The target, a bacterial nucleotidyltransferase family protein: MNFELVLRSLIAEFDRLQIRCAAIGGFALGVLGAPRQTMDLDFLVHRDDLTKLDGALTGLGYRRIVRTENVSQYRHDNEVWGSVDFIHAFRKISLAMLQRAKSYPAFGGAQSVKAVEPEDVIGLKVQAMSNDPARKSQELSDIERLAARYGAKLDWDRVQEFYDLFGLGEEAKKLKDRFGHAQ

The starting design, a 65-residue minibinder: QERLSPRELRKLFRDFQLAMKMRKALRRSGPAARKKIERKFNRVVDSDDDDEDAYDEFMDFLDEV

Modelled complex:
């Protein structure tokens, strides 16, 4: 996949059609300044924009191979374009993540990419590790990289709230003690 | 009040985690497995929102595909 070509083309269509969309998952980590570990393009998209989204993706030569209530997946026959996945935002927490999403420079500033906020990425990872202890080491590493990157710029009250929700409130205090005073 | 109750937040996070995990499972699956994933998802969505056993069983299934 040519990430710069695909992202430039998708963002141009999202802007033209006013599709509410933001990078999420491992892709968002890269946009937020953490090392990216995946070749996947994952987006959070407003459910009400799915008809426009389908028009945009098919206009670029993608085929929709999956559509559920909460996920759409598109594939291109040309490997340069690859595959793109969408999580549908239609409940309060995912709509709020989409509303909070901000634009970040990418490709040396040649492109702006909208992504979910670092606090929201942390929240999703806290939930993932609370449900799967085998993933704890990986999720903690990602959380710590974001905490080190943003430091005092993080909304630590929101981070604490996410940790409290999953019974990990003491871990949030330790994280803040280590990273919350830098920068 | 702009904030949701803890119970409401846990349900919404559960739904979002489900979508994220389904995305990974659907990506690595062939057509037959995708149909099975969709059928099982529809049964969980149609069940009681507080049925943690049905949710956990589906999450375990997604890990195995």

The binder has three helices and lays the first across the site. There its Phe13 and Phe16 settle into a hydrophobic patch that includes the target's Ile93, Met97 and Leu124. Further along, its Arg23 and Arg27 meet an acidic cluster formed by the target's Asp40, Asp42 and Asp85. Its second helix rests against a target loop running from Thr68 to Asn70. All structures here are computer models, and every effect on binding is predicted from them rather than measured.

Each step edits the current lead, meaning the best design so far, and the first changes Glu38 to Asp. Compared with the starting design, this is predicted to enhance affinity greatly. In the binder's second helix, Glu38 simply rests against the target's Thr68. Aspartate, one methylene shorter, keeps that contact and hydrogen-bonds to the target's Thr68 and Asn70. The shorter reach seems to suit this loop, enough to outweigh the nearby negative charge of the target's Glu69 and a lost salt bridge between the binder's Asp15 and the target's Arg91. Asp38 is carried forward.

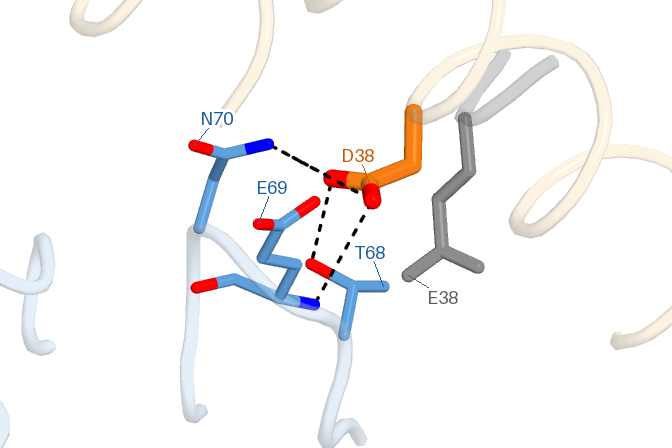
Glu38 to Asp beside the target's Thr68, Glu69 and Asn70, with the earlier binder overlaid on the new pose, the old side chain gray, the new one orange and target residues blue. In every panel, a dashed line is a polar contact in that particular model; only those that persist from model to model count as bonds in the text.

Changing Leu12 to Ile and Asn42 to Thr likely makes a far looser binder than the current lead. Leu12, in the first helix, lies against the target's Lys92 and Ile93, while Asn42, in the second, hydrogen-bonds to the target's Glu69, Asn70 and Arg91. The variant docks differently, with Ile12 against the target's Arg91 and Gln127 and Thr42 making no lasting contact. Either edit could be responsible, and neither is kept.

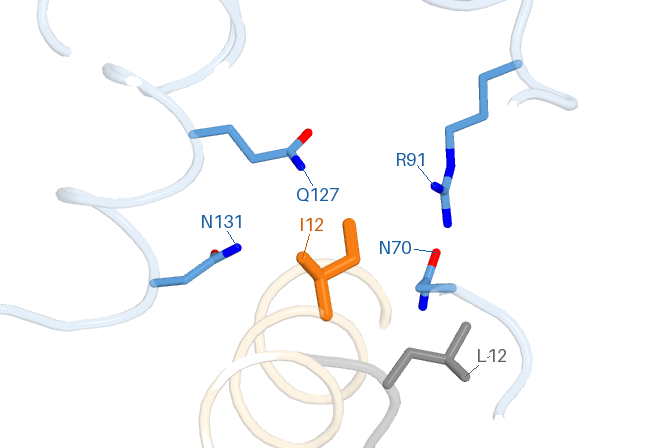
Leu12 to Ile, with the earlier binder overlaid on the new pose and the target's Asn70, Arg91, Gln127 and Asn131 drawn.

Were the binder to take on Leu12 to Ile with Met20 to Lys, the expected result would be a large loss of binding. Met20, midway along the first helix, nestles against the target's Ile24 and Ile87, a greasy surface poorly suited to a charge. The pose changes again, leaving Lys20 beside the target's similarly charged Arg135 and Ile12 on its Arg91. Since both altered poses contain Ile12, the lysine cannot take sole blame. Both edits are dropped.

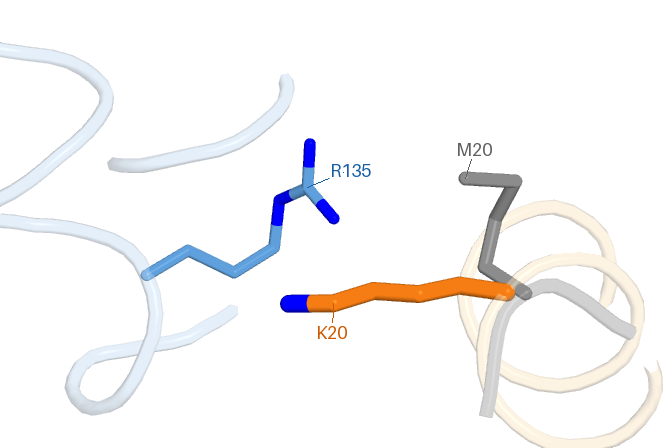
Met20 to Lys near the target's Arg135, with the earlier binder overlaid on the new pose.

The variant with Leu4 to Lys and Arg27 to Met shows much poorer predicted binding and is set aside. Leu4, in the binder's opening loop, only grazes the target's Lys92. Arg27 forms a salt bridge with the target's Asp85 and hydrogen bonds with its Gln73 and Ser83. Losing the arginine looks the costlier change, but the edits come together and the variant cannot be placed reliably on the target.

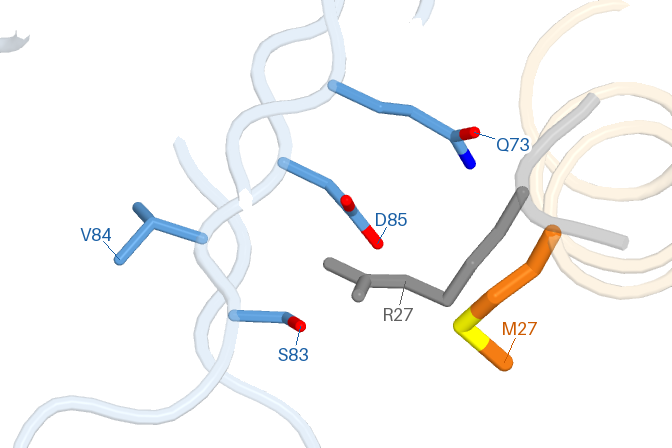
Arg27 to Met with the target's Gln73, Ser83, Val84 and Asp85.

Put simply, Asp38 to Leu is predicted to make this binder stick far less tightly. No dependable bound arrangement emerges. Leucine resembles aspartate in shape, but its side chain cannot hydrogen-bond to the target's Thr68 and Asn70. Taken with the glutamate result, this suggests that both polarity and length matter here. Asp38 stays.

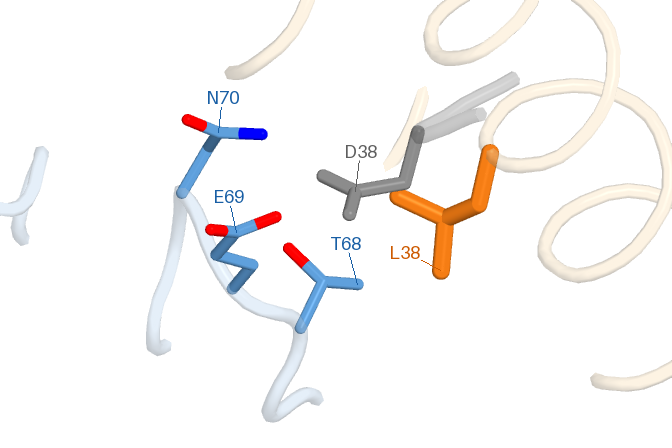
Asp38 to Leu by the target's Thr68, Glu69 and Asn70, with the variant overlaid on the earlier pose.

Editing Leu4 to Met and Arg34 to Pro is predicted to reduce affinity sharply compared with the current lead. Arg34, in the second helix, lies on the target's Val66 and hydrogen-bonds to the backbone of its Ile65. Proline cannot donate that bond and tends to disturb helices. That is a plausible cause, though the variant's pose is uncertain and Met4 may contribute. Neither edit is retained.

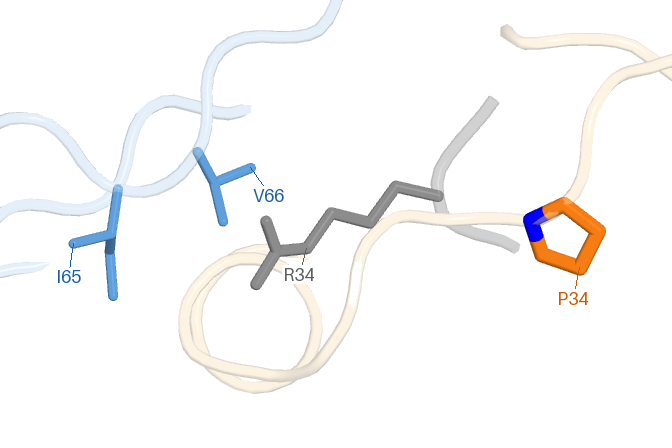
Arg34 to Pro by the target's Ile65 and Val66, with the variant overlaid on the earlier pose.

Asn42 to Leu likely makes a much looser binder. The amide that hydrogen-bonds to the target's Glu69, Asn70 and Arg91 gives way to a hydrocarbon of similar size, and the binder finds no convincing position. This single edit offers more direct evidence than the threonine step that the amide matters, and Asn42 remains.

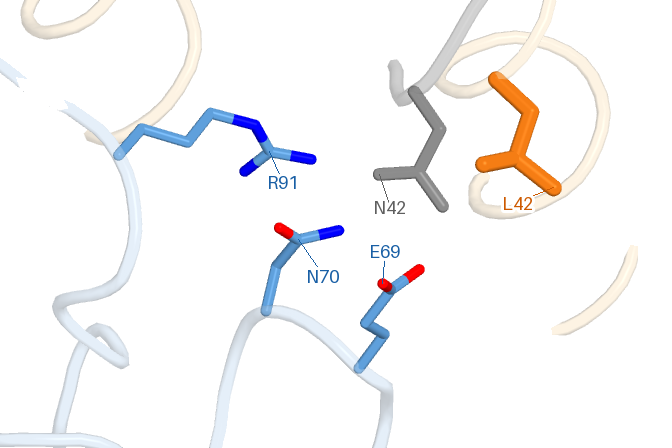
Asn42 to Leu by the target's Glu69, Asn70 and Arg91, with the variant overlaid on the earlier pose.

Were the binder to adopt Leu12 to Glu and Gln17 to Tyr, the predicted result would be an improvement in binding. Glu12 keeps leucine's contact with the target's Lys92 and Ile93 and adds hydrogen bonds to their backbone. They begin a helix, where free backbone NH groups welcome an acceptor. Further along the binder's first helix, Tyr17 gives up glutamine's hydrogen bonds to the target's Leu124 and Gln127, but spreads across its Gln127, Ala128 and Asp132 and hydrogen-bonds to that aspartate. Either edit may supply the gain, and both enter the current lead.

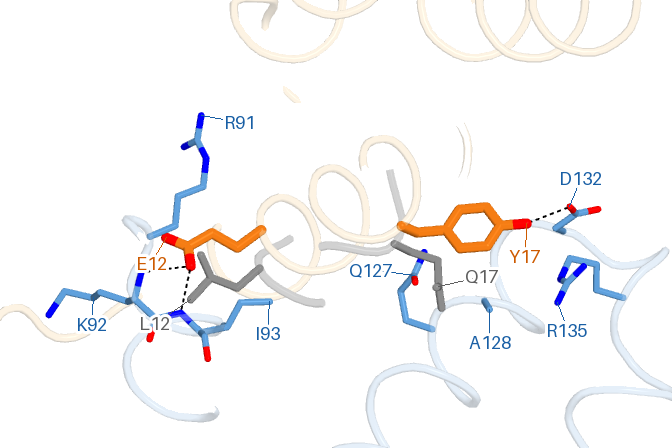
Leu12 to Glu and Gln17 to Tyr among target residues including Lys92, Ile93, Gln127, Ala128 and Asp132.

The Ala19 to Phe variant shows far poorer computed binding. From the first helix, alanine just brushes the target's Asn70, Val71 and Ile87. The ring presses against them, but the binder's Phe16 loses the target's Ile87, and its Glu2 and Glu12 lose hydrogen bonds to the target's Lys92. The extra bulk probably keeps the helix from seating fully, so Ala19 stays.

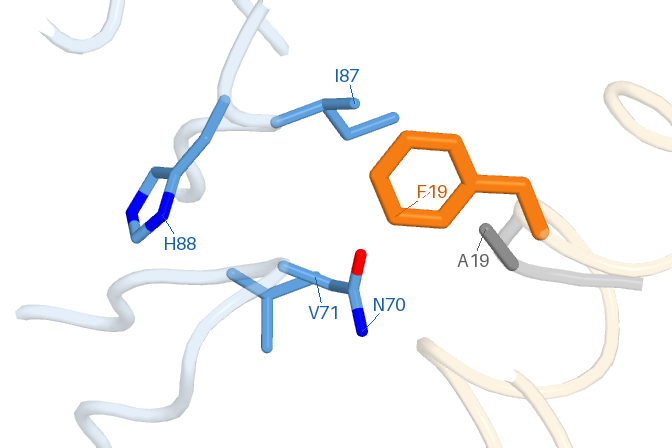
Ala19 to Phe with the target's Asn70, Val71, Ile87 and His88.

In plain terms, Phe13 to Leu with Lys35 to Glu is expected to leave the binder sticking about as before. Leucine still reaches much of the hydrophobic patch, though it misses the target's Leu124 and Leu165. Position 35, in the second helix, has no regular partner either way. Elsewhere, the binder's Asp46 gains a salt bridge to the target's Arg91, while Tyr17 lets go of the target's Asp132. These changes may cancel, and the current lead stands.

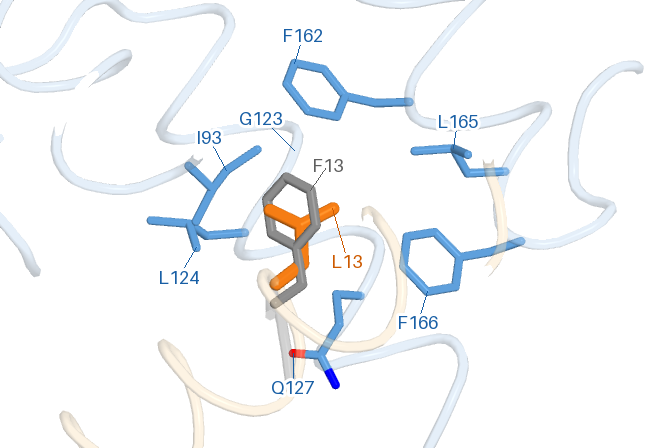
Phe13 to Leu among target residues including Ile93, Leu124, Phe162, Leu165 and Phe166.

Lys21 to His with Asn42 to Met is predicted to reduce affinity relative to the current lead. In the first helix, histidine loses lysine's marginal contact with the target's Asp132, and Tyr17 no longer rests on that residue. In this comparison Asn42 only skims the target's Glu69 and Asn70, as does methionine. Such small differences do not clearly explain the loss. The pair is discarded.

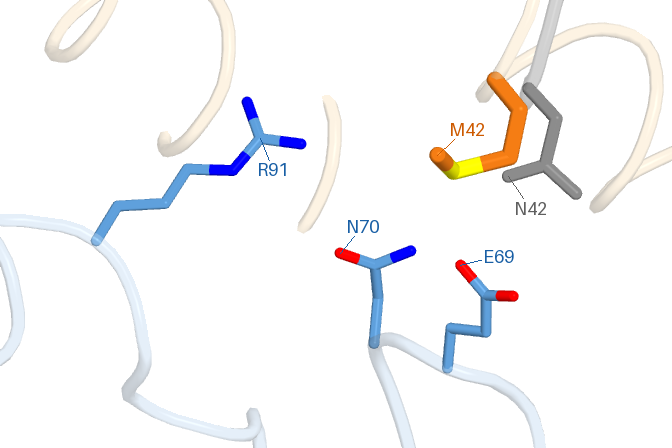
Asn42 to Met with the target's Glu69, Asn70 and Arg91.

Glu12 to Gln likely makes the binder neither tighter nor looser. The neutral amide keeps the hydrogen bonds to the backbone of the target's Lys92 and Ile93, which suggests that accepting them matters more than carrying a charge. The current lead keeps Glu12.

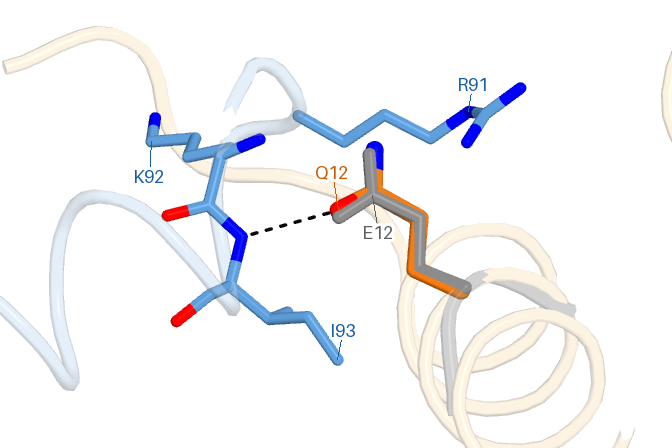
Glu12 to Gln with the target's Arg91, Lys92 and Ile93.

Were the binder to take on Leu26 to Phe and Asp56 to Gln, modelled binding would improve. Late in the first helix, Leu26 covers the target's Val66 and Val71, and the broader ring also reaches its Thr68. In the third helix, Asp56 has no steady partner, and Gln56 only grazes the target's Asn131. The binder's Arg27 and Arg34 lose hydrogen bonds to the target's Gln73 and Ile65, respectively. Fuller packing by the ring may explain the gain, although it is not tested alone. Both edits are carried forward.

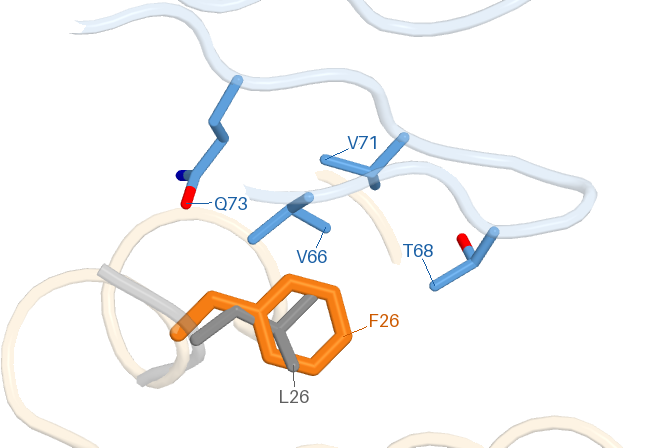
Leu26 to Phe with the target's Val66, Thr68, Val71 and Gln73.

The variant with Ala19 to Ile and Arg27 to Lys shows essentially unchanged predicted binding. Isoleucine keeps alanine's contact with the target's Ile87 and adds its Asn70, apparently fitting where phenylalanine does not. Lysine loses the hydrogen bond to the target's Ser83 but pairs with its Asp40 as well as Asp85, so a positive charge may suffice here. Neither edit is adopted.

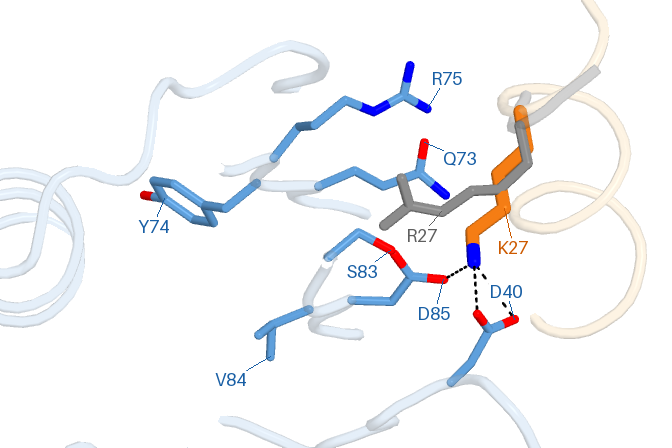
Arg27 to Lys among target residues including Asp40, Arg75, Ser83 and Asp85.

Put simply, Arg23 to Phe is predicted to make the binder stick much less tightly. Arg23 forms salt bridges with the target's Asp40, Asp42 and Asp85. The ring fills space against the target's Asp42, Val71, Asp85, Phe86 and Ile87, but probably covers the acids without balancing their charge. A new bridge from the binder's Arg27 to the target's Asp42 does not rescue it, and Arg23 stays.

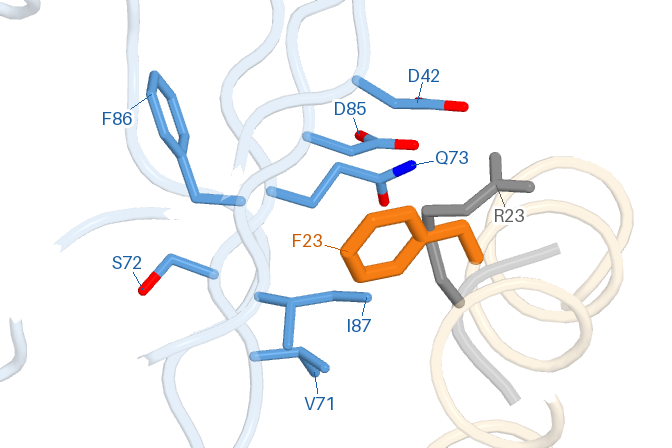
Arg23 to Phe among target residues including Asp42, Val71, Asp85, Phe86 and Ile87.

Arg14 to Phe is predicted to preserve roughly the current lead's affinity. This first-helix arginine hardly reaches the target's Gln127, whereas the ring lies against its Gln127, Asn131 and Phe166. The binder's Tyr55, however, loses contact with that asparagine, so the edit may merely trade one contact for another. It is not kept.

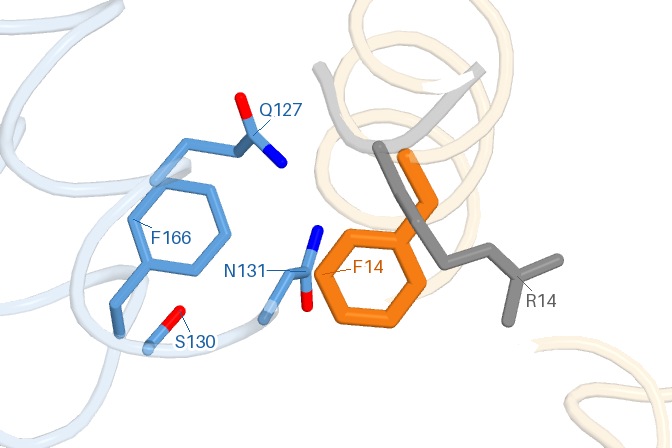
Arg14 to Phe with the target's Gln127, Ser130, Asn131 and Phe166.

The best design overall combines Leu12 to Glu, Gln17 to Tyr, Leu26 to Phe, Glu38 to Asp and Asp56 to Gln. Its interface is modelled with confidence, and it is predicted to bind far better than the starting design.

Its sequence: QERLSPRELRKEFRDFYLAMKMRKAFRRSGPAARKKIDRKFNRVVDSDDDDEDAYQEFMDFLDEV

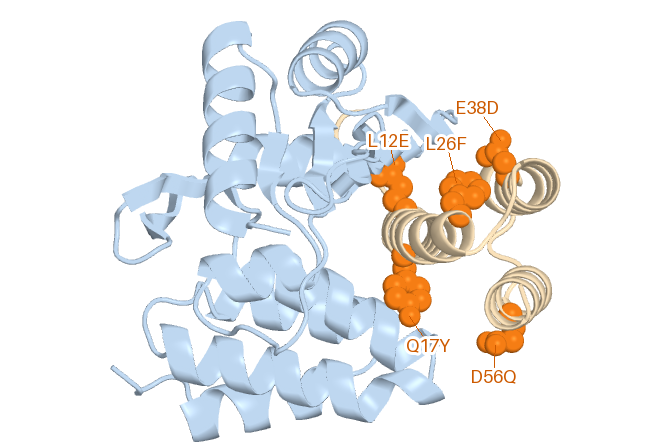
The whole final complex, with the target pale blue, the binder pale orange and the side chains that differ from the start as orange spheres.

Against this target, the predictions favor a first helix whose chemistry follows the surface beneath it. Hydrophobic side chains at binder positions 13, 16 and 20 fill the greasy patch, with leucine apparently tolerated at 13. Arginine at 23 and arginine or lysine at 27 answer the acidic cluster, while glutamate or glutamine at 12 bonds to the target's exposed backbone. Tyrosine at 17 and phenylalanine at 26 are also favored, each as part of a paired edit. On the second helix, the predictions prefer short polar side chains facing the target's loop, namely aspartate at 38 and asparagine at 42.

The clearest things to avoid are leucine at binder position 38 or 42 and phenylalanine at 19 or 23. Paired edits also cast doubt on isoleucine at 12, lysine at 20, methionine at 27 and proline at 34. Added bulk appears to be favored only where it leaves the helix seated and the acidic cluster paired with positive charge.